Client: The target is a DksA/TraR C4-type zinc finger domain-containing protein from candidate-phyla bacteria: MNTKQYQQALEDEQHIVVAELRTLGVENPENPGDWITTSSGVNEADENVVADRTEDWAARRATLALLETRYKNIIRALNKIEAGTYGTCEICNNAIETARLDANPAARTCKTHLEAEGELEN

The starting antibody Fv is: VH: EVKLEESGGGLVQPGGSMKLSCAASGFTFKFYEMDWVRQSPEKGLEWVAEISAKYRSYATNYAESVKGRFTISRDDSRSVVYLQMNNLKPEDTGIYYCTGYYFYYWGQGTTLTVSS VL: DIVLTQSPASLAVSLGQRATISCRASESVSANGINRMNWFQQKAGQPPKFLIYAASLLLSGVPARFSGSGSGTDFSLIIHPVEEDDTAVYFCQQSFQKPITFGGGTKLEIK

Modelled complex:
Amino acid sequence: MNTKQYQQALEDEQHIVVAELRTLGVENPENPGDWITTSSGVNEADENVVADRTEDWAARRATLALLETRYKNIIRALNKIEAGTYGTCEICNNAIETARLDANPAARTCKTHLEAEGELEN
Amino acid sequence: EVKLEESGGGLVQPGGSMKLSCAASGFTFKFYEMDWVRQSPEKGLEWVAEISAKYRSYATNYAESVKGRFTISRDDSRSVVYLQMNNLKPEDTGIYYCTGYYFYYWGQGTTLTVSS
Amino acid sequence: DIVLTQSPASLAVSLGQRATISCRASESVSANGINRMNWFQQKAGQPPKFLIYAASLLLSGVPARFSGSGSGTDFSLIIHPVEEDDTAVYFCQQSFQKPITFGGGTKLEIK
Repeated sequence: MNTKQYQQALEDEQHIVVAELRTLGVENPENPGDWITTSSGVNEADENVVADRTEDWAARRATLALLETRYKNIIRALNKIEAGTYGTCEICNNAIETARLDANPAARTCKTHLEAEGELEN
Repeated sequence: EVKLEESGGGLVQPGGSMKLSCAASGFTFKFYEMDWVRQSPEKGLEWVAEISAKYRSYATNYAESVKGRFTISRDDSRSVVYLQMNNLKPEDTGIYYCTGYYFYYWGQGTTLTVSS
Repeated sequence: DIVLTQSPASLAVSLGQRATISCRASESVSANGINRMNWFQQKAGQPPKFLIYAASLLLSGVPARFSGSGSGTDFSLIIHPVEEDDTAVYFCQQSFQKPITFGGGTKLEIK
């Protein structure tokens, strides 16, 4: 399999995903790919302000979690390209469909195991 | 164990040139920005230069005090970052640290002395 | 450039007491609820060692007697109780905007 086009697509997306992660939090320097957001400026004197900031913080944490998963999958795929193992389903070991890799170069599973992909460890 | 090992420092006259090297091991070098930071008694810790990873097209940035004189580069296949320093001035004297992984890892430093 | 001003320049503290080191930024280093201020420890003859990121988050292996706080322009590193091993120079560092900058350092000595 020629992986050059997939490597370039993964690197392009890595750039976008890292830029978004940096607006939302900080990377834990001891655990690459583990991003943390913190809240500051919470005003304890006003429950409506505290509630609004809590809801905004929760939405930001949810977005961060999705981007962290995407980041880790991108890095995993790039490592598989270097190791020569790219394009194999992590559940059944069959080849991942070319159409699926064309649409999502960081796919971890074939179409048969699409729903199980979210249960894989990061 | 992560290691960053600088080399290439020494004594050089004003206007001279020197090239520093930093060999990295123990982490996936190719995914991370690398930086040079120098330290002197007069100026303390001073960030000098950065070079990004391939996914950011190896973009570079320099402190204003060294712009046009210093060039940072990297070789991902050898896990080495370089600092080419030209037209050196006495103000460039100090300990030069290679640092990576967003300043989590530091080498032991290599000393540059620019003096006549 | 964001100038970081540390105070005091040097500090002598008895064993078991509290050391407080301040870092003031010339502009806010906080946005989106994130404080991009870090703290480093440098012992004689060694490179800087990363202690605290995001103003208050300790790296593993850093003793719990170290703590960080602050937001915006005003930040503190607190060591309590101070031990002999804490003799070092402490630097703050902002990663909010380029160029990244360091504070001038605070030398902590144990009486």

Where do they meet?

Consultant: With each chain numbered sequentially, the site centres on a target loop from Gly25 to Ser40, contacted by both antibody chains. The heavy chain also reaches target helices around Glu11 and Asn79. All structures and binding outcomes here are computed, not measured.

Client: Does light Arg36Pro hurt binding?

Consultant: Yes, it badly hurts predicted binding. In CDR-L1, the arginine hydrogen-bonds to the backbone of target Arg22 and Gly25. The mutant cannot be placed reliably, plausibly because proline cannot donate those bonds and restricts the loop's shape.

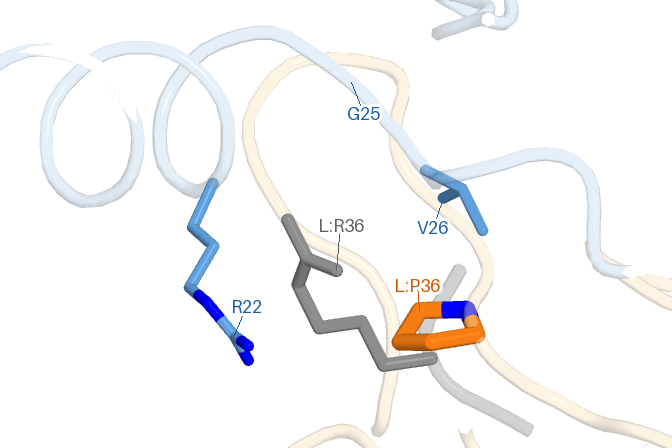
Light Arg36Pro, with the old side chain gray, the new one orange, and target Arg22, Gly25 and Val26 blue. Here and below, any dashes link polar atoms that lie close in one sampled model; only those that persist from model to model count as bonds in the text.

Client: Do heavy Tyr55Leu and light Gly33Leu make the antibody stickier?

Consultant: No, it is predicted to be less sticky. Heavy Tyr55 lies against target Glu11, Gln14, His15 and Val18, while the backbone of light Gly33 bonds to target Thr38. No dependable pose emerges. Leucine may cover the helix poorly or crowd the glycine's position.

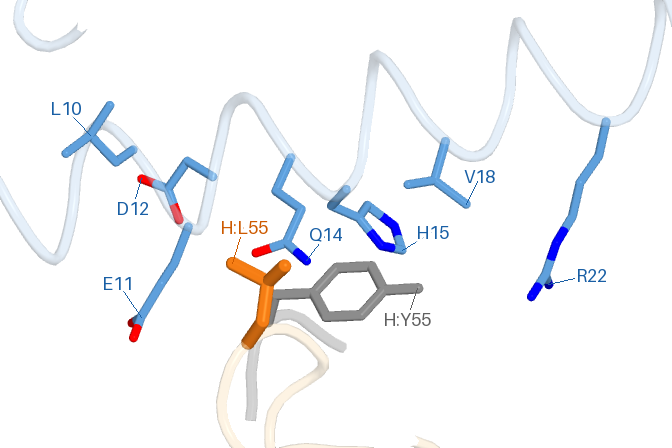
Heavy Tyr55Leu, overlaid on the earlier pose, near target Glu11, Gln14, His15 and Val18.

Client: Do heavy Tyr32Trp and Tyr104Leu give the target a stronger partner?

Consultant: No, a weaker one in the predictions. Heavy Trp32 keeps target Pro32 and adds Glu27, and heavy Leu104 still meets target Pro29 and Glu30. Light Leu59 loses target Pro29, but these modest differences do not clearly explain the decline.

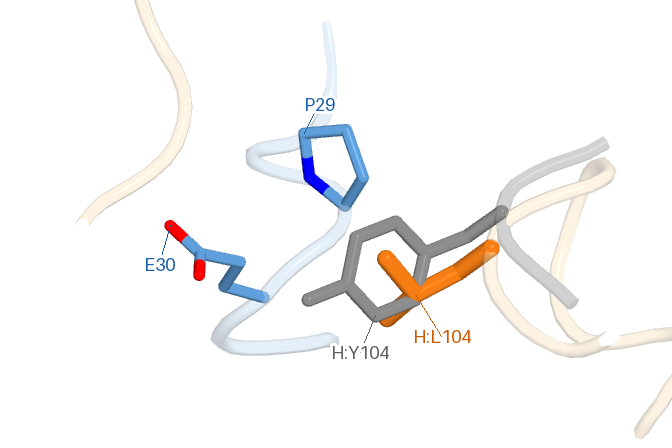
Heavy Tyr104Leu beside target Pro29 and Glu30.

Client: Does heavy Phe31Met favour or disfavour binding?

Consultant: It does neither, as modelled, so phenylalanine stays. Its ring rests on target Ile75, Leu78 and Asn79, whereas methionine reaches only Ile75. A flexible hydrophobic side chain may be enough on this helix.

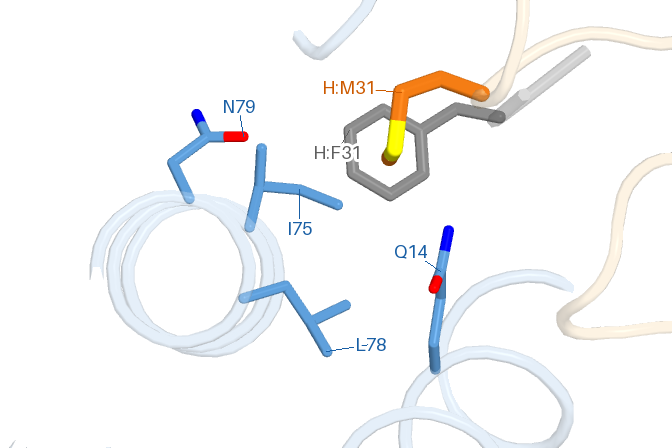
Heavy Phe31Met beside target Ile75, Leu78 and Asn79.

Client: Do heavy Arg56His and Tyr101Asp hurt binding?

Consultant: Yes, the predicted harm is large. Heavy Arg56 contacts target His15, and heavy Tyr101 covers target Pro29 and Pro32. The mutant's placement is uncertain. Burying aspartate against nonpolar proline rings could be costly, though the histidine may contribute too.

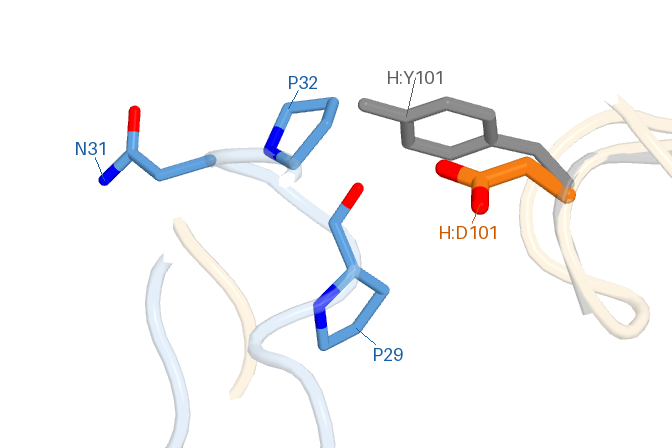
Heavy Tyr101Asp, overlaid on the earlier pose, near target Pro29, Asn31 and Pro32.

Client: Is the antibody stickier with light Ala54Trp and Ser60Lys?

Consultant: No, far less sticky by prediction. In CDR-L2, Ala54 sits against target Val26, and Ser60 bonds to target Glu30 through both backbone and side chain. The new contacts cannot be trusted. Tryptophan may be too bulky, and lysine may miss serine's short-range bond despite its complementary charge.

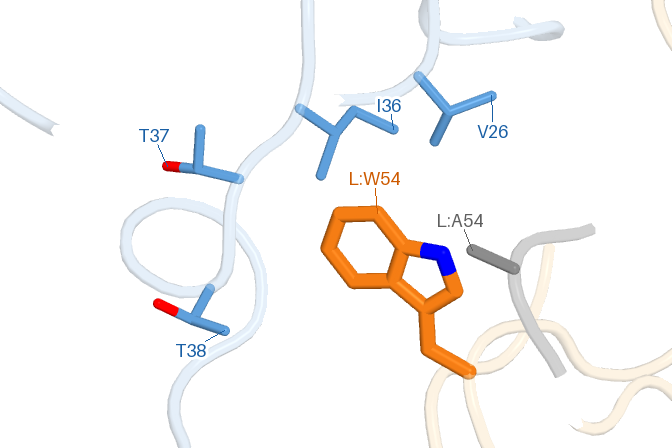
Light Ala54Trp beside target Val26, Ile36 and Thr38.

Client: Do light Asn32Trp and Arg36Ser make a stronger partner?

Consultant: No, a much weaker one is expected. Light Asn32 bonds to the target Thr23 backbone and, through its own backbone, to target Arg60. No convincing arrangement emerges for the mutant. Both replacements of light Arg36 fare badly, suggesting its bonds matter, although tryptophan could share the blame here.

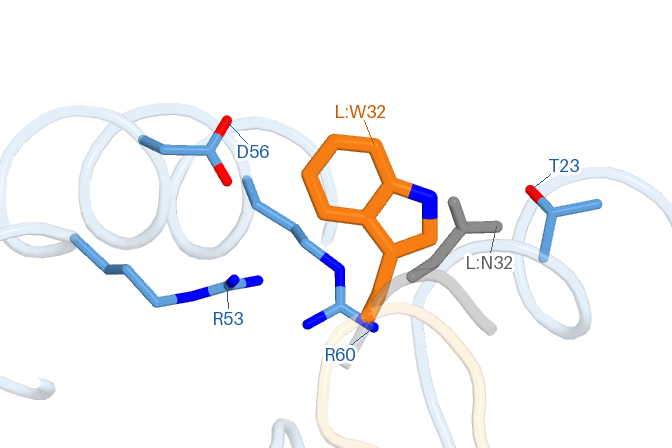
Light Asn32Trp beside target Thr23, Arg53, Asp56 and Arg60.

Client: Comment on whether heavy Lys30Arg favours or disfavours binding.

Consultant: It favours predicted binding and enters the working design. Lysine forms a salt bridge with target Glu82. Arginine gives that up but stays against Glu82 and hydrogen-bonds to target Asn79, perhaps helped by its longer reach and extra donors. Heavy Tyr101 also gains a bond to the target Asn28 backbone.

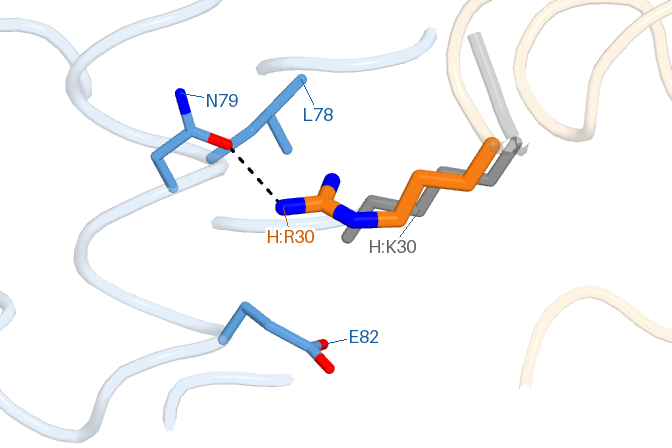
Heavy Lys30Arg beside target Leu78, Asn79 and Glu82.

Client: Do heavy Tyr55Asn and Tyr104Gly hurt the working design?

Consultant: Yes, they severely hurt computed binding. One mutation removes the ring on the target helix around His15, the other the ring on target Pro29 and Glu30. The pose is unresolved, probably because such small residues cannot replace that packing.

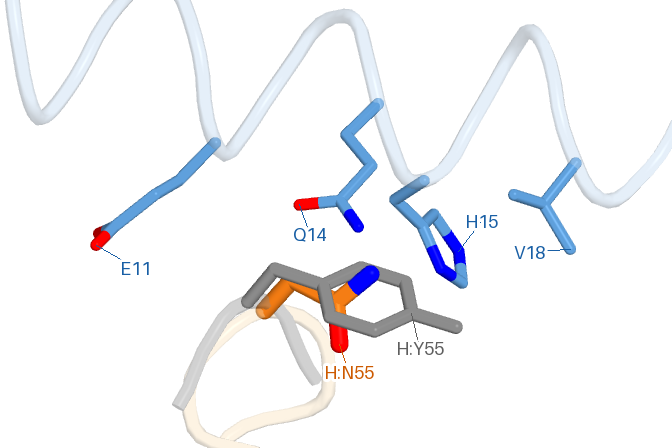
Heavy Tyr55Asn beside target Glu11, Gln14, His15 and Val18.

Client: Do heavy Thr28Pro and Tyr101Leu make it stickier?

Consultant: Yes, stickier as modelled, and both are kept. Heavy Leu101 retains target Pro29 and Pro32, a sensible nonpolar match, while giving up Glu27 and the Asn28 bond. Heavy Tyr32 now bonds to target Glu27 and lies against it and Pro32, though light Tyr53 loses target Asn28. Heavy Thr28 only grazes target Asn79, and proline makes no lasting contact, so it might act through CDR-H1 shape. Neither mutation can be credited alone.

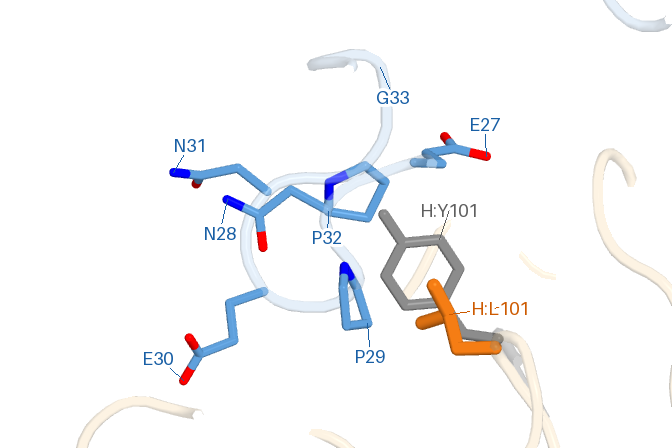
Heavy Tyr101Leu beside target Glu27, Asn28, Pro29 and Pro32.

Client: Does light Leu59Ile give the target a stronger partner?

Consultant: No, an equivalent one by prediction, so leucine stays. Both isomers touch target Glu30, suggesting that the position of the branch matters little.

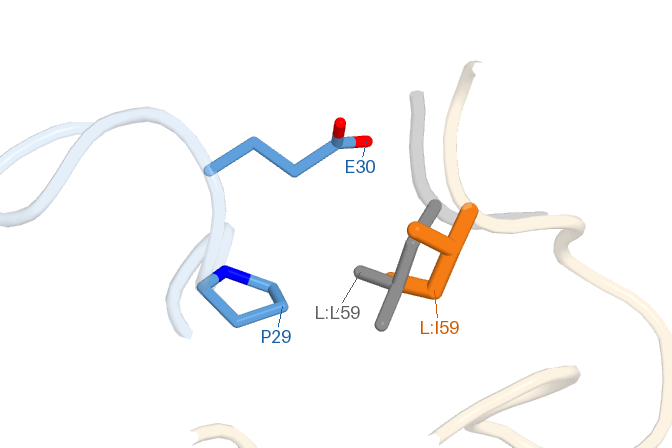
Light Leu59Ile beside target Pro29 and Glu30.

Client: Do heavy Tyr55Phe and light Leu57Lys favour or disfavour binding?

Consultant: They strongly disfavour modelled binding. Phenylalanine keeps the helix-facing ring but drops its hydroxyl. Lysine puts a charge where light Leu57 brushes target Ile36 and Thr38. Either could matter, and without a trustworthy pose the cause stays open.

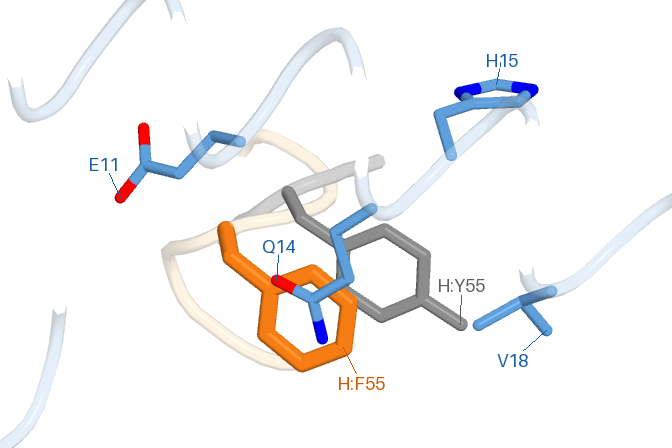
Heavy Tyr55Phe, overlaid on the earlier pose, near target Glu11, Gln14, His15 and Val18.

Client: Do heavy Lys54Gln and Tyr104Arg hurt binding?

Consultant: Yes, predicted binding falls sharply. Neutral glutamine still touches target Glu11 but loses lysine's salt bridge. Arginine keeps target Pro29 and loses Glu30, despite their opposite charges. Heavy Tyr32 also stops packing against target Glu27, and light Asn32 loses its bond to target Thr23. These losses probably add up.

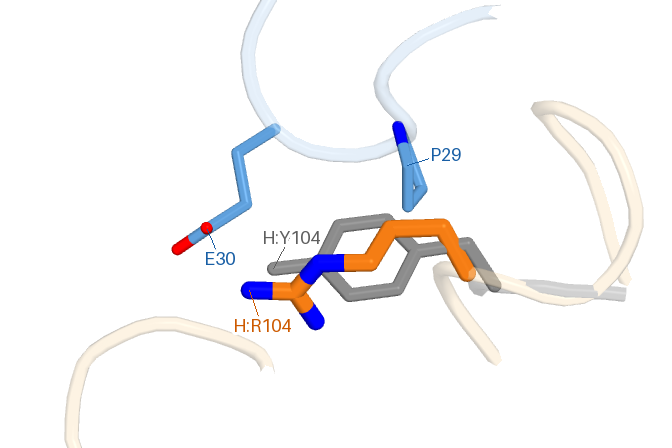
Heavy Tyr104Arg beside target Pro29 and Glu30.

Client: Do heavy Arg56Ser and light Ser95Thr make it stickier?

Consultant: Yes, it is predicted to be stickier, and both join the working design. The contacts do not explain why. Heavy Ser56 barely reaches target His15, to which arginine hydrogen-bonds, and light Asn32 loses its bond to target Thr23. Light position 95 has no stable target contact either way. Heavy Arg56 lies near target Arg22 in the starting design, so reduced repulsion is one possibility.

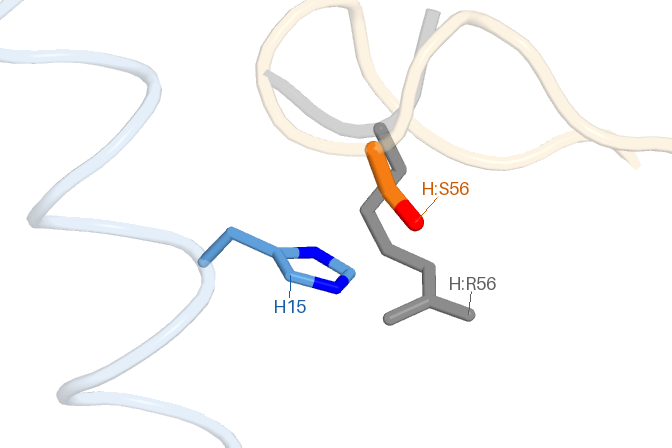
Heavy Arg56Ser beside target His15.

Client: Do heavy Arg30Asp and light Tyr53Phe make a stronger partner?

Consultant: No, a far weaker one by prediction. Heavy Arg30 meets target Asn79 and Glu82, while light Tyr53, a framework residue, rests on target Val26, Pro29 and Ile36. How the mutant sits is unclear. Aspartate may repel Glu82, though the missing tyrosine hydroxyl could also matter.

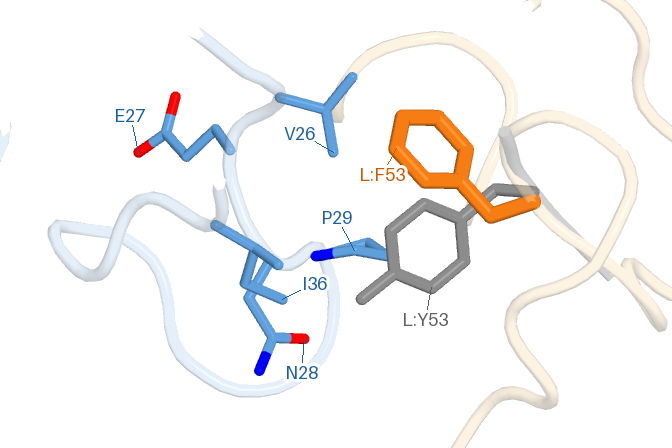
Light Tyr53Phe, overlaid on the earlier pose, near target Val26, Pro29 and Ile36.

Client: Do heavy Phe31His and light Asn35Tyr favour or disfavour binding?

Consultant: They disfavour computed binding, so neither is kept. Histidine retains target Ile75 and Leu78 and hydrogen-bonds to Asn79, and light Asn32 regains its bond to target Thr23. Light position 35 makes no persistent contact before or after. The contacts leave the decline unexplained, though a polar ring may suit that hydrophobic patch poorly, or tyrosine may disturb CDR-L1.

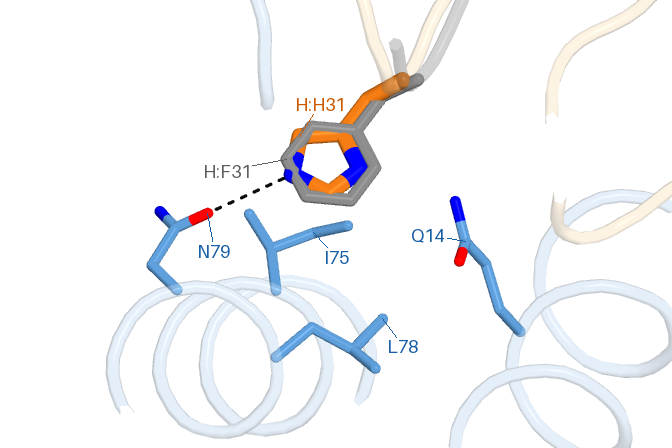
Heavy Phe31His beside target Ile75, Leu78 and Asn79.

Client: Which design comes out best overall?

Consultant: The one with heavy Thr28Pro, Lys30Arg, Arg56Ser and Tyr101Leu, plus light Ser95Thr. Its predicted binding is far better than the starting design's, and its interface is modelled with confidence: VH: EVKLEESGGGLVQPGGSMKLSCAASGFPFRFYEMDWVRQSPEKGLEWVAEISAKYSSYATNYAESVKGRFTISRDDSRSVVYLQMNNLKPEDTGIYYCTGLYFYYWGQGTTLTVSS VL: DIVLTQSPASLAVSLGQRATISCRASESVSANGINRMNWFQQKAGQPPKFLIYAASLLLSGVPARFSGSGSGTDFSLIIHPVEEDDTAVYFCQQTFQKPITFGGGTKLEIK

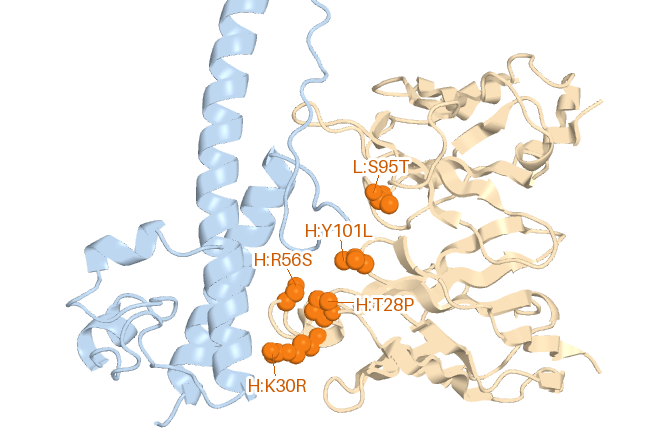
The whole final complex, with the target pale blue, the antibody pale orange, and side chains that differ from the start as orange spheres.

Client: What does this target want from a binder?

Consultant: On the target loop, the predictions favour nonpolar cover from heavy Leu101 and Tyr104 and light Ile34, Tyr53 and the small Ala54. Around that cover they favour hydrogen bonds: heavy Tyr32 and Tyr102 to target Glu27, light Ser60 to target Glu30, light Gly33 to target Thr38, and light Arg36 to the target Arg22 backbone.

On the helices, they favour heavy Arg30 by target Asn79 and Glu82, a hydrophobic residue at heavy 31, heavy Lys54 opposite target Glu11, and heavy Tyr55 alongside it. Heavy position 56 can be small.

They argue against proline at light 36. More tentatively, since these mutations come in pairs, they discourage acids at heavy 30 or 101, bulk at light 33 or 54, and replacing heavy Tyr55 or Tyr104. Extra hydrogen bonds alone do not ensure better predicted binding.